Side-chain swaps in an antibody Fv against a Bacteroidota metal-dependent hydrolase

The target was a metal-dependent hydrolase from Bacteroidota: MASIFSHAIAATALGTVRYPKKEVFKYFALGIFCASFPDMDIIMFKLGVPYEHPFGHRGFFHSIFFCYLQGLFIVRIFYHEHKFMSFQALITGFYFFCCGVSHGILDAMTNGGKGVAFFAPFNNTRYFLPWRPIQVSPVDVESFFGEWGMRVLHSELYYVMIPSFLLMLGMFAVRRFSKTV

The starting Fv, numbered sequentially along its heavy (H:) and light (L:) chains, was: VH: EVQLQESGPSLVKPSQTLSLTCSVTGDFLDFQIWSWIRKFPGNKLEYMGYIMNDDNKEYHPSLKSRISITRDTSKNQHYLQLSSVTTEDTATYYCANLHRGYWGEGTLVTVSA VL: DIVLTQSPATLSVTPGDSVSLSCRASQSILFNLHWYQQKSHESPRLLIKYANKLMSGIPSRFSGSGSGTDFTLSINSVETEDFGMYFCQQSRKLTYTFGGGTKLEIK

Predicted structure:
């Protein structure tokens, strides 16, 4: 799996494309939550569910369908002021959906594991992207402070953090240009 | 449960190539770094090198000219080849996953005429 | 390369004694040091990972301490099954390295 830092930074960068004027912290915090939540399925492995099972790690909870459901759920719980199926509810939920999907995409770009079940529960086949430059993170914190962790940080710097910062800088510039046009 | 098992010939003649196979069974959640270690008759351990799941590899400097570590993902196997062996290469060879503390049983390879 | 120096090379003790084994690194390896036990005709067994984390199934009489360059494995009240070789191993930098070992033997 990619590190929690990469998922959080990607979610933040996605939010800079469009975010509400009010409760900005809540919006980004929930985005980061949605981007981080899929990895909670590691609990299923500890409960004896095999990695290959549909509910195993990088299974259903990394799927596009789950990300869709998560987006709807977050909007209904935390943005109940938006009318159900309104444009405001849908565009807000789309951000949370994209945060969840970004998690699976980043994990599918890593060099470890057995892939991501993007199309579960309809097709439980696991996929990698054809481009896999991200060094997969260790499960334990202590391994992160050795050379393995340095390889993770180096790969995530070049393939996640820099592109995310460039997107954020670009959106900042677009906002300034839009005020003059 | 993860299990590692070394296999290959126990006797190799000088100047030949030592070839060993490590077979891995069981489930892992995380990235794997597969190491080859040997123990000489004097109870000295030498880290020979590693291969990662992305075929990234590095060898002990003293062995670079004659060592090769490769893998076959479809078989969950990793291979050690040590060319131009001498009697000083007689050792017990282990494959291991050091960050998890898993070791194979080891295989004694004797190099003699 | 990071050189690990273990001392003493041999330690002779009577069962019931408490002992300390030393491992010194040529440069800082933070807490990335691991301790192994190897008995005759067996594979090495991981006792302590990351300087002080006791592995599951290892008796509590084993403990590890240290950081940076100086590390210690302690055995409180040595039992007859504890005799054998002890190695330290660093995981700070690939390729990993082992210490020369300490032989724990009966006096």
């Amino acid at each position: 799996m990619a590190s929690i830092f990469s998922h959080a930074i990607a979610a933040t960068a996605l939010g800079t494309v469009r975010y509400p004027k009010k409760e900005v912290f809540k919006y980004f915090a929930l985005g980061i939550f949605c981007a981080s939540f899929p990895d909670m399925d590691i609990i299923m492995f500890k409960l004896g569910v095999p990695y290959e099972h549909p509910f195993g790690h990088r299974g259903f909870f990394h799927s596009i369908f789950f990300c869709y459901l998560q987006g709807l759920f977050i909007v209904r719980i935390f943005y109940h002021e938006h009318k159900f199926m309104s444009f405001q509810a849908l565009i807000t939920g789309f951000y949370f959906f994209c945060c969840g999907v970004s998690h699976g995409i980043l994990d599918a770009m890593t060099n470890g594991g057995k892939g991501v079940a993007f199309f579960a529960p309809f097709n439980n086949t696991r996929y990698f992207l054809p481009w896999r430059p991200i060094q997969v993170s260790p499960v334990d914190v202590e391994s992160f402070f050795g050379e393995w962790g340095m390889r993770v940080l180096h790969s995530e710097l070049y393939y996640v953090m820099i592109p995310s910062f460039l997107l954020m800088l670009g959106m900042f510039a677009v906002r300034r240009f839009s005020k003059t046009v | 449960e993860v299990q590692l098992q070394e296999s290959g010939p126990s006797l190799v003649k000088p100047s030949q190539t030592l070839s060993l196979t490590c077979s891995v069974t069981g489930d892992f959640l995380d990235f794997q770094i597969w190491s080859w270690i040997r123990k000489f008759p004097g109870n000295k351990l030498e880290y020979m090198g590693y291969i990662m799941n992305d075929d990234n590899k590095e060898y002990h400097p003293s062995l670079k000219s004659r060592i090769s570590i490769t893998r076959d993902t479809s078989k969950n196997q990793h291979y050690l080849q040590l060319s131009s062996v001498t009697t000083e290469d007689t050792a017990t060879y282990y494959c291991a996953n050091l960050h998890r503390g898993y070791w194979g049983e080891g295989t004694l390879v004797t190099v003699s005429a | 390369d990071i050189v690990l120096t273990q001392s003493p090379a041999t330690l002779s003790v009577t069962p019931g004694d408490s002992v300390s084994l030393s491992c010194r690194a040529s440069q800082s390896i933070l807490f990335n040091l691991h301790w192994y036990q190897q008995k005759s005709h067996e594979s090495p067994r991981l006792l302590i990972k990351y300087a002080n984390k006791l592995m599951s199934g290892i008796p509590s009489r084993f403990s590890g301490s240290g950081s940076g360059t100086d590390f210690t494995l302690s055995i409180n009240s040595v039992e007859t099954e504890d005799f054998g070789m002890y190695f330290c191993q660093q995981s700070r930098k690939l390729t990993y390295t082992f210490g020369g070992g300490t032989k724990l033997e009966i006096k």

All structures and outcomes here came from a structural model and, however plausible, were predictions never checked by experiment.

The first mutant swapped L:tyrosine 50 to glutamine and was inferior to the start by the score. In CDR-L2, the tyrosine had rested against Glu142 and hydrogen-bonded to both the side chain and backbone of Ser143 (target residues carry no prefix). The model could not place the mutant reliably. Glutamine can form hydrogen bonds too, so the missing ring may have mattered.

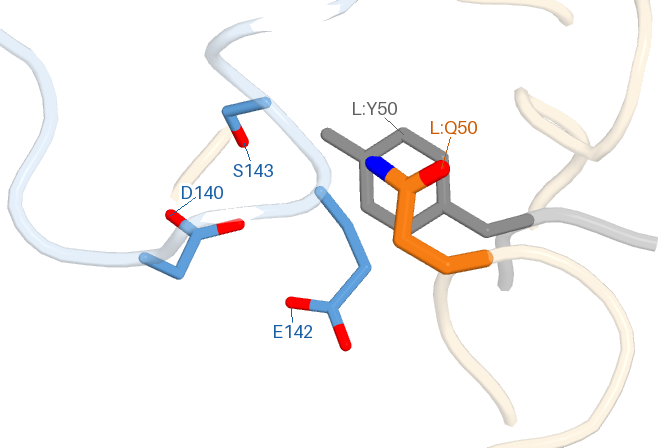
L:Tyrosine 50 to glutamine near Asp140, Glu142 and Ser143, with the old side chain gray, the new one orange and target residues blue. The close-ups each come from a single predicted structure, whose polar contacts are dashed; the text follows the consensus of the predictions, so the two can differ.

Swapping H:aspartate 30 to alanine and H:phenylalanine 31 to leucine was predicted to be harmful. Both CDR-H1 residues had touched Trp148, with the aspartate also against Val139 and the phenylalanine against Asn111 and Val136. No dependable complex emerged. The smaller side chains perhaps cost more in packing than was gained by removing a negative charge near Asp140.

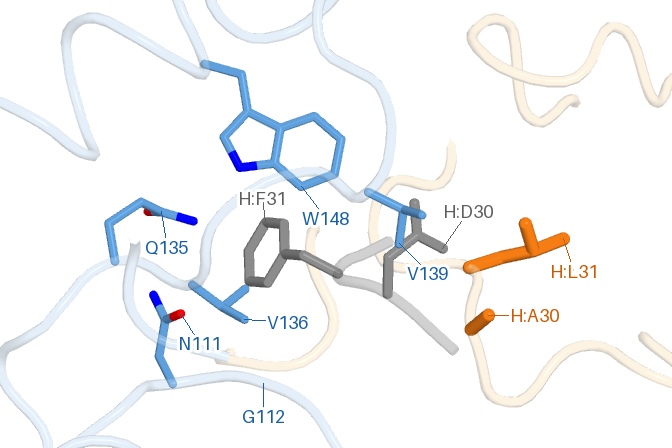
H:Aspartate 30 to alanine and H:phenylalanine 31 to leucine, overlaid on the earlier pose near Val136, Val139 and Trp148.

With H:leucine 29 to methionine and L:leucine 94 to arginine, the Fv was less likely to bind, by the model. H:Leu29 had nestled against Ile42, Phe45 and Tyr51, while L:Leu94 in CDR-L3 had lain against Glu147 and bonded to it through its own backbone. The mutant's placement was uncertain, so neither swap could be blamed. The start remained the running best.

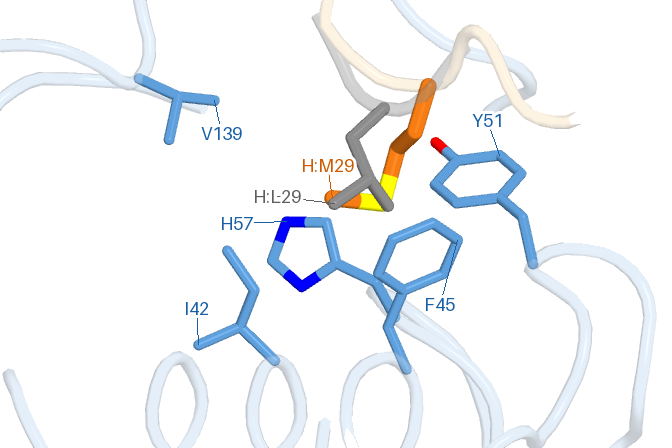
H:Leucine 29 to methionine beside Ile42, Phe45 and Tyr51.

A single swap in CDR-L1, L:asparagine 32 to leucine, was predicted to be helpful. The asparagine had only grazed Glu142, Phe145 and Gly146, whereas leucine packed against Phe145, plausibly because a nonpolar side chain suits an aromatic neighbor. Elsewhere, H:Phe31 gained contact with Tyr51 and Gly113, and L:Lys53 stopped packing against Glu142. This mutant became the running best.

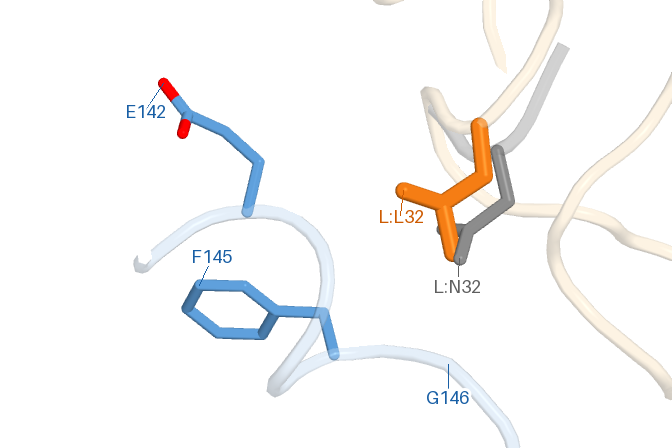
L:Asparagine 32 to leucine with Glu142, Phe145 and Gly146.

The next mutant combined H:phenylalanine 31 to glutamate with H:histidine 99 to glutamine and was superior by the score. The phenylalanine had sat among Tyr51, His57, Arg58, Gly113 and Val136. Glutamate kept the Val136 contact and formed a salt bridge with Arg58, suggesting that an opposite charge could make up for lost ring packing. In CDR-H3, glutamine stayed against Trp148 but lacked the histidine's hydrogen bond to Ser143. Both swaps were carried forward, their separate effects unknown.

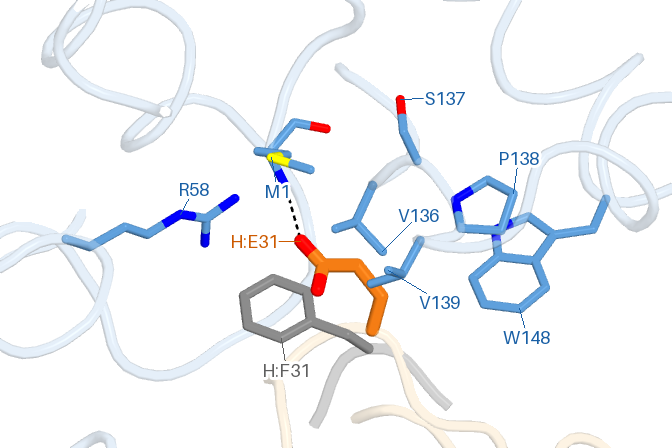
H:Phenylalanine 31 to glutamate near Arg58, Val136 and Trp148.

Together, H:glutamine 32 to serine, H:isoleucine 33 to proline and H:aspartate 54 to asparagine made the Fv more likely to bind, by the model. Serine settled against Trp148, which glutamine had only brushed, and proline retained isoleucine's contact with that ring. Neither residue at H:54 had a steady partner. H:Phe28 gained packing with Lys114, H:Leu29 with Ile42, and H:Asp30 formed a main-chain hydrogen bond with Gly113. Because proline restricts the backbone, it may have helped seat CDR-H1. All three swaps entered the running best.

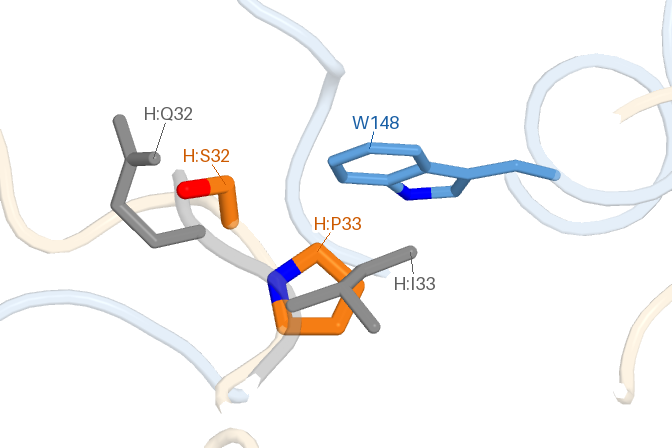
H:Glutamine 32 to serine and H:isoleucine 33 to proline beside Trp148.

A mutant carrying H:aspartate 27 to glycine, H:leucine 29 to tyrosine, H:proline 33 to glutamate and L:arginine 92 to glycine was far inferior by the score. H:Asp27 and H:Leu29 had covered the patch around Phe45 and Tyr51, H:Pro33 had met Trp148, and L:Arg92 had paired backbones with Glu147. The model found no convincing arrangement afterward. Adding glycines while removing a proline could have loosened the loops.

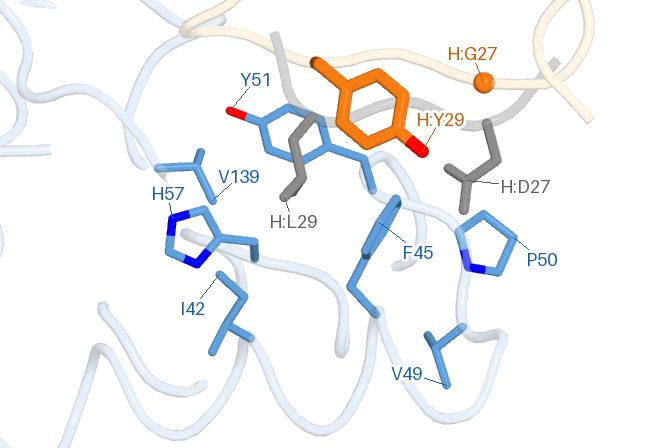
H:Leucine 29 to tyrosine and H:aspartate 27 to glycine, overlaid on the earlier pose near Phe45, Pro50 and Tyr51.

On its own, L:leucine 94 to aspartate was predicted to be harmful. The backbone bond to Glu147 survived, but leucine's packing against Trp148 and Arg151 gave way to a salt bridge with Arg151, and H:Glu58 lost its own bridge to that arginine. The new carboxylate also lay close to Glu147. The swap apparently traded one ion pair for another while adding repulsion and giving up nonpolar contact.

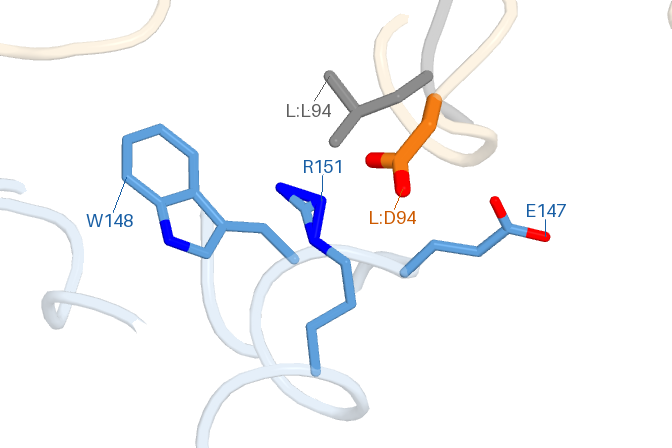
L:Leucine 94 to aspartate among Glu147, Trp148 and Arg151.

Changing H:glutamine 99 to histidine and L:arginine 92 to tyrosine left the Fv less likely to bind, by the model. In the running best, H:Gln99 hydrogen-bonded to Asp140 and Ser143; histidine kept only the Ser143 bond and leaned on Trp148. L:Tyr92 preserved the backbone pairing with Glu147 and added contact with Gly146. Losing the Asp140 bond was a possible cause, though the swaps were not separated.

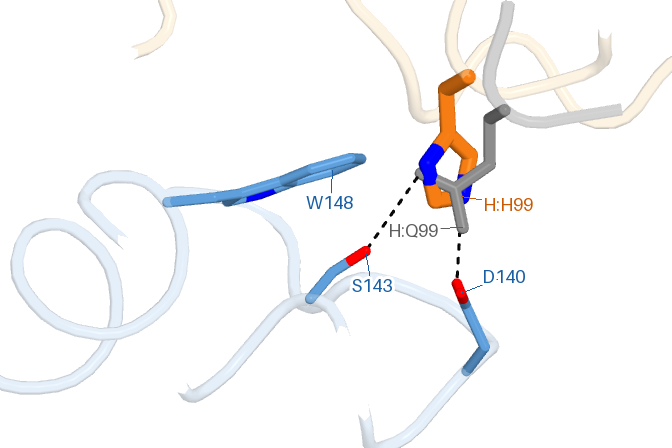
H:Glutamine 99 to histidine with Asp140, Ser143 and Trp148.

The light-chain swaps L:phenylalanine 31 to isoleucine, L:lysine 93 to asparagine and L:leucine 94 to tyrosine were jointly predicted to be very harmful. Isoleucine still met Glu142 but lost Phe145, and L:93 remained at the fringe of Glu147. Tyrosine kept leucine's contacts and added packing with Glu147 and a hydrogen bond to Gln135. However, H:Phe28 lost its packing with Lys114, and H:Met52 with Trp148, so the larger ring may have shifted the fit.

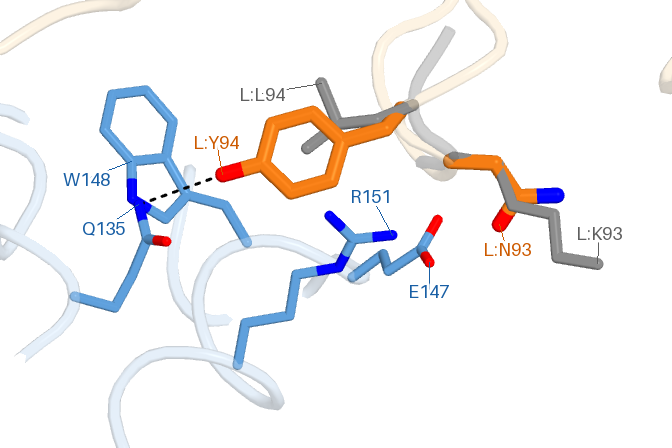
L:Leucine 94 to tyrosine and L:lysine 93 to asparagine near Gln135, Glu147, Trp148 and Arg151.

In CDR-H2, H:methionine 52 to glutamine gave a mutant far inferior by the score. Methionine had packed against Trp148, whereas glutamine merely skimmed Asn111 and Gln135, and neighboring H:Asn53 lost its bond to the Asn111 backbone. Methionine and glutamine are similar in size, which pointed to a need for nonpolar surface beside the tryptophan.

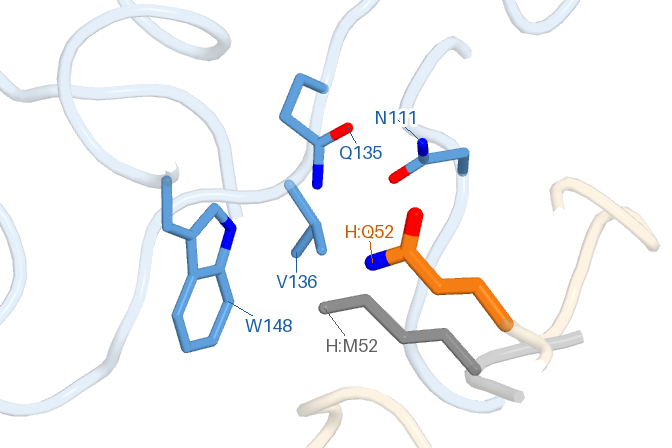
H:Methionine 52 to glutamine near Asn111, Gln135, Val136 and Trp148.

The combination of H:leucine 29 to aspartate, H:methionine 52 to phenylalanine, H:aspartate 55 to glycine and H:asparagine 56 to aspartate was superior by the score. Phenylalanine reached Asn111 and Val136 as well as Trp148, and H:Asp56 turned a glancing contact with Asn111 into a hydrogen bond. H:55 still had no steady partner. H:Asp29 kept Tyr51 but gave up Ile42, Phe45 and His57. Nearby, H:Glu31 gained a bond to Tyr51 while leaving Val136, and H:Asn53 paired backbones with Asn111. A closer CDR-H2 fit may have outweighed the losses, and all four swaps were kept.

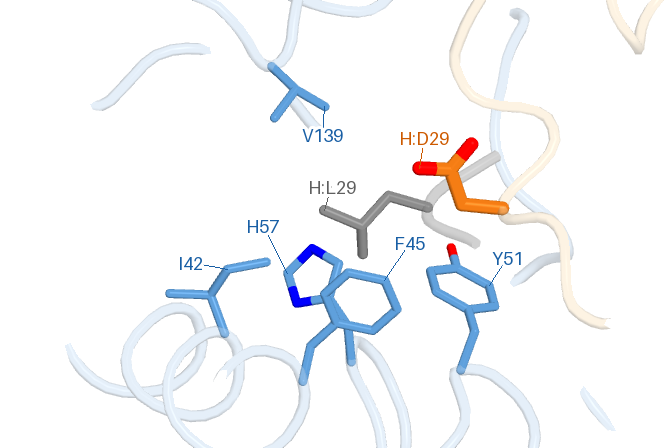
H:Leucine 29 to aspartate beside Ile42, Phe45, Tyr51 and His57.

Against this new running best, H:phenylalanine 28 to tyrosine, H:asparagine 54 to aspartate and L:phenylalanine 31 to tyrosine were predicted to be harmful. H:Tyr28 held Lys114 as before. H:Asn54 had bonded to the backbones of Asn111 and Arg132, but aspartate only rested against Asn111, perhaps partly because its side chain cannot donate a hydrogen bond. L:Tyr31 lost steady contact with Glu142 and Phe145, offering another possible cause.

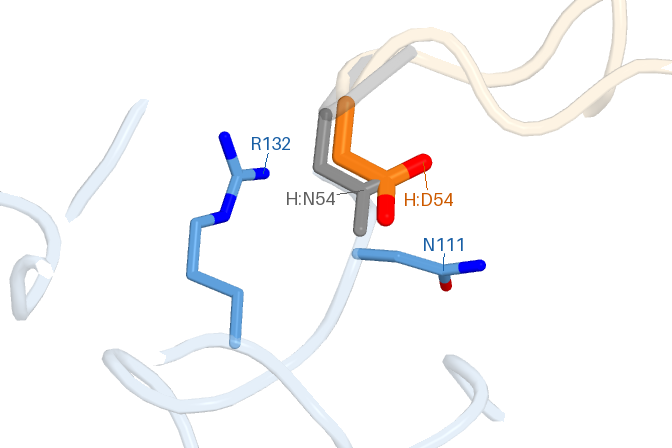
H:Asparagine 54 to aspartate with Asn111 and Arg132.

A mutant with H:asparagine 54 to tyrosine, L:leucine 32 to lysine, L:tyrosine 50 to aspartate and L:tyrosine 96 to phenylalanine was much less likely to bind, by the model. It could not be positioned with confidence. L:Leu32 and L:Tyr96 had made only marginal contact in the running best, whereas H:Asn54 had bonded to Asn111 and Arg132, and L:Tyr50 to Asp140 and Ser143. Replacing those two seemed the likelier trouble, especially as L:Asp50 would have faced acidic residues.

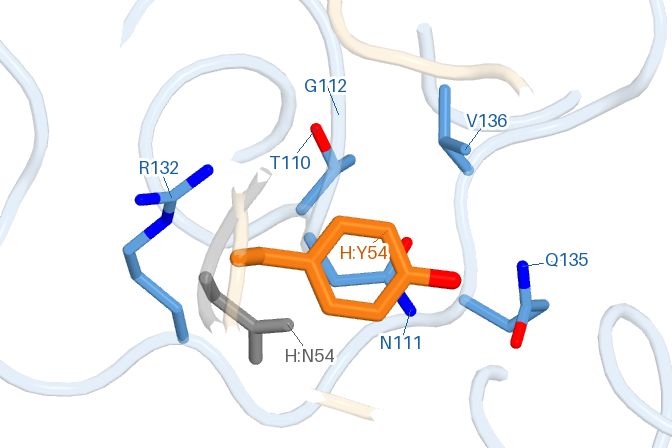
H:Asparagine 54 to tyrosine, overlaid on the earlier pose near Asn111, Gly112 and Arg132.

The swap of L:threonine 95 to leucine was predicted to be harmless, leaving the score about level. Both residues scarcely reached Glu147, which probably explained the indifference, although H:Asp27 gained packing with Tyr51. The running best kept its threonine.

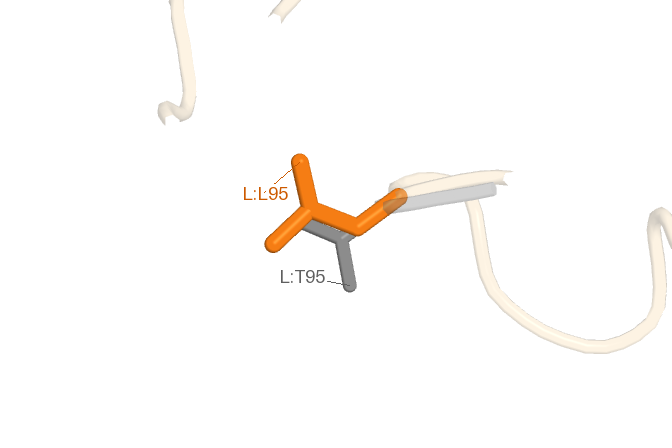
L:Threonine 95 to leucine, with no target residue near enough to draw.

Swapping H:phenylalanine 52 to methionine, L:lysine 49 to aspartate, L:tyrosine 50 to serine and L:leucine 94 to glycine produced a mutant far inferior by the score. Methionine retained only Asn111. The framework residue L:Lys49 had formed a salt bridge with Asp140, which aspartate could not supply. Serine touched Glu142 but lost the bonds to Asp140 and Ser143, and glycine lost Trp148, Arg151 and the Glu147 bond. Every swap removed contacts, so the damage may have been shared.

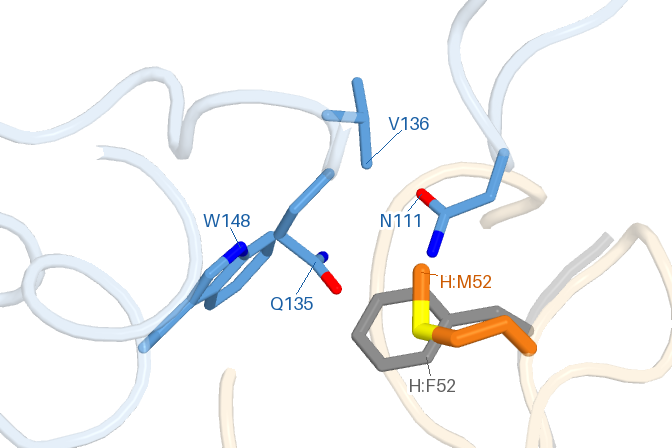
H:Phenylalanine 52 to methionine near Asn111, Val136 and Trp148.

The set of H:phenylalanine 28 to tyrosine, H:phenylalanine 52 to methionine and H:asparagine 54 to glutamate was predicted to be strongly harmful. H:Tyr28 hardly met Lys114, methionine kept Trp148 but lost Asn111 and Val136, and glutamate retained none of the asparagine's contacts. H:Asp27 and H:Asp29 also lost contacts around Tyr51. Since H:Tyr28 had held Lys114 in an earlier mutant, the disturbance possibly spread from CDR-H2.

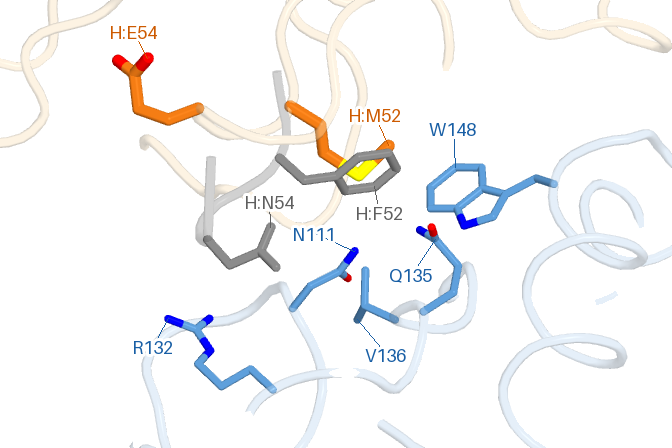
H:Phenylalanine 52 to methionine and H:asparagine 54 to glutamate near Asn111, Arg132, Val136 and Trp148.

The overall best, far superior to the start by the score, was the mutant that added H:Asp29, H:Phe52, H:Gly55 and H:Asp56 to the previously kept L:Leu32, H:Glu31, H:Gln99, H:Ser32, H:Pro33 and H:Asn54: VH: EVQLQESGPSLVKPSQTLSLTCSVTGDFDDESPWSWIRKFPGNKLEYMGYIFNNGDKEYHPSLKSRISITRDTSKNQHYLQLSSVTTEDTATYYCANLQRGYWGEGTLVTVSA VL: DIVLTQSPATLSVTPGDSVSLSCRASQSILFLLHWYQQKSHESPRLLIKYANKLMSGIPSRFSGSGSGTDFTLSINSVETEDFGMYFCQQSRKLTYTFGGGTKLEIK

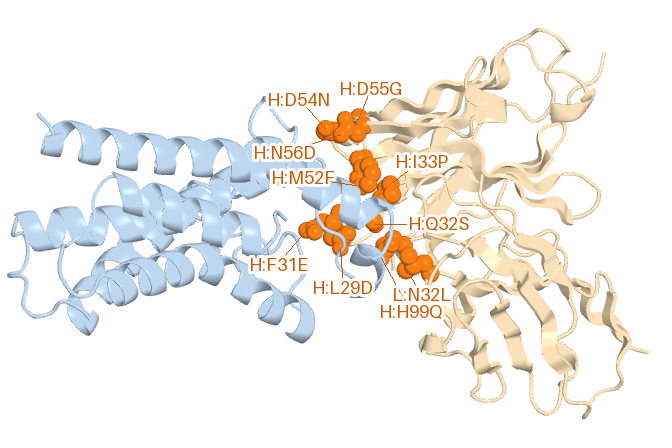
The whole final complex, with the target pale blue, the binder pale orange and side chains that differ from the start as orange spheres.

The predictions favored nonpolar side chains around Trp148, supplied by H:Pro33, H:Phe52 and L:Leu94, and against Phe145, supplied by L:Leu30 and L:Phe31. Along Asn111 to Lys114 they favored backbone hydrogen bonds from H:Phe28, H:Asp30 and the compact amides H:Asn53 and H:Asn54. Charges were paired, H:Glu31 with Arg58, H:Glu58 with Arg151, L:Lys49 with Asp140 and L:Lys53 with Glu142, while L:Tyr50 and H:Gln99 hydrogen-bonded to Asp140 and Ser143. Single swaps gave the clearest guidance, favoring leucine over asparagine at L:32 and disfavoring glutamine at H:52 or L:50 and aspartate at L:94. Combined swaps suggested, less firmly, avoiding acidic or bulky residues at H:54, new acids facing Asp140 and Glu142, and glycine in place of residues that contacted the target.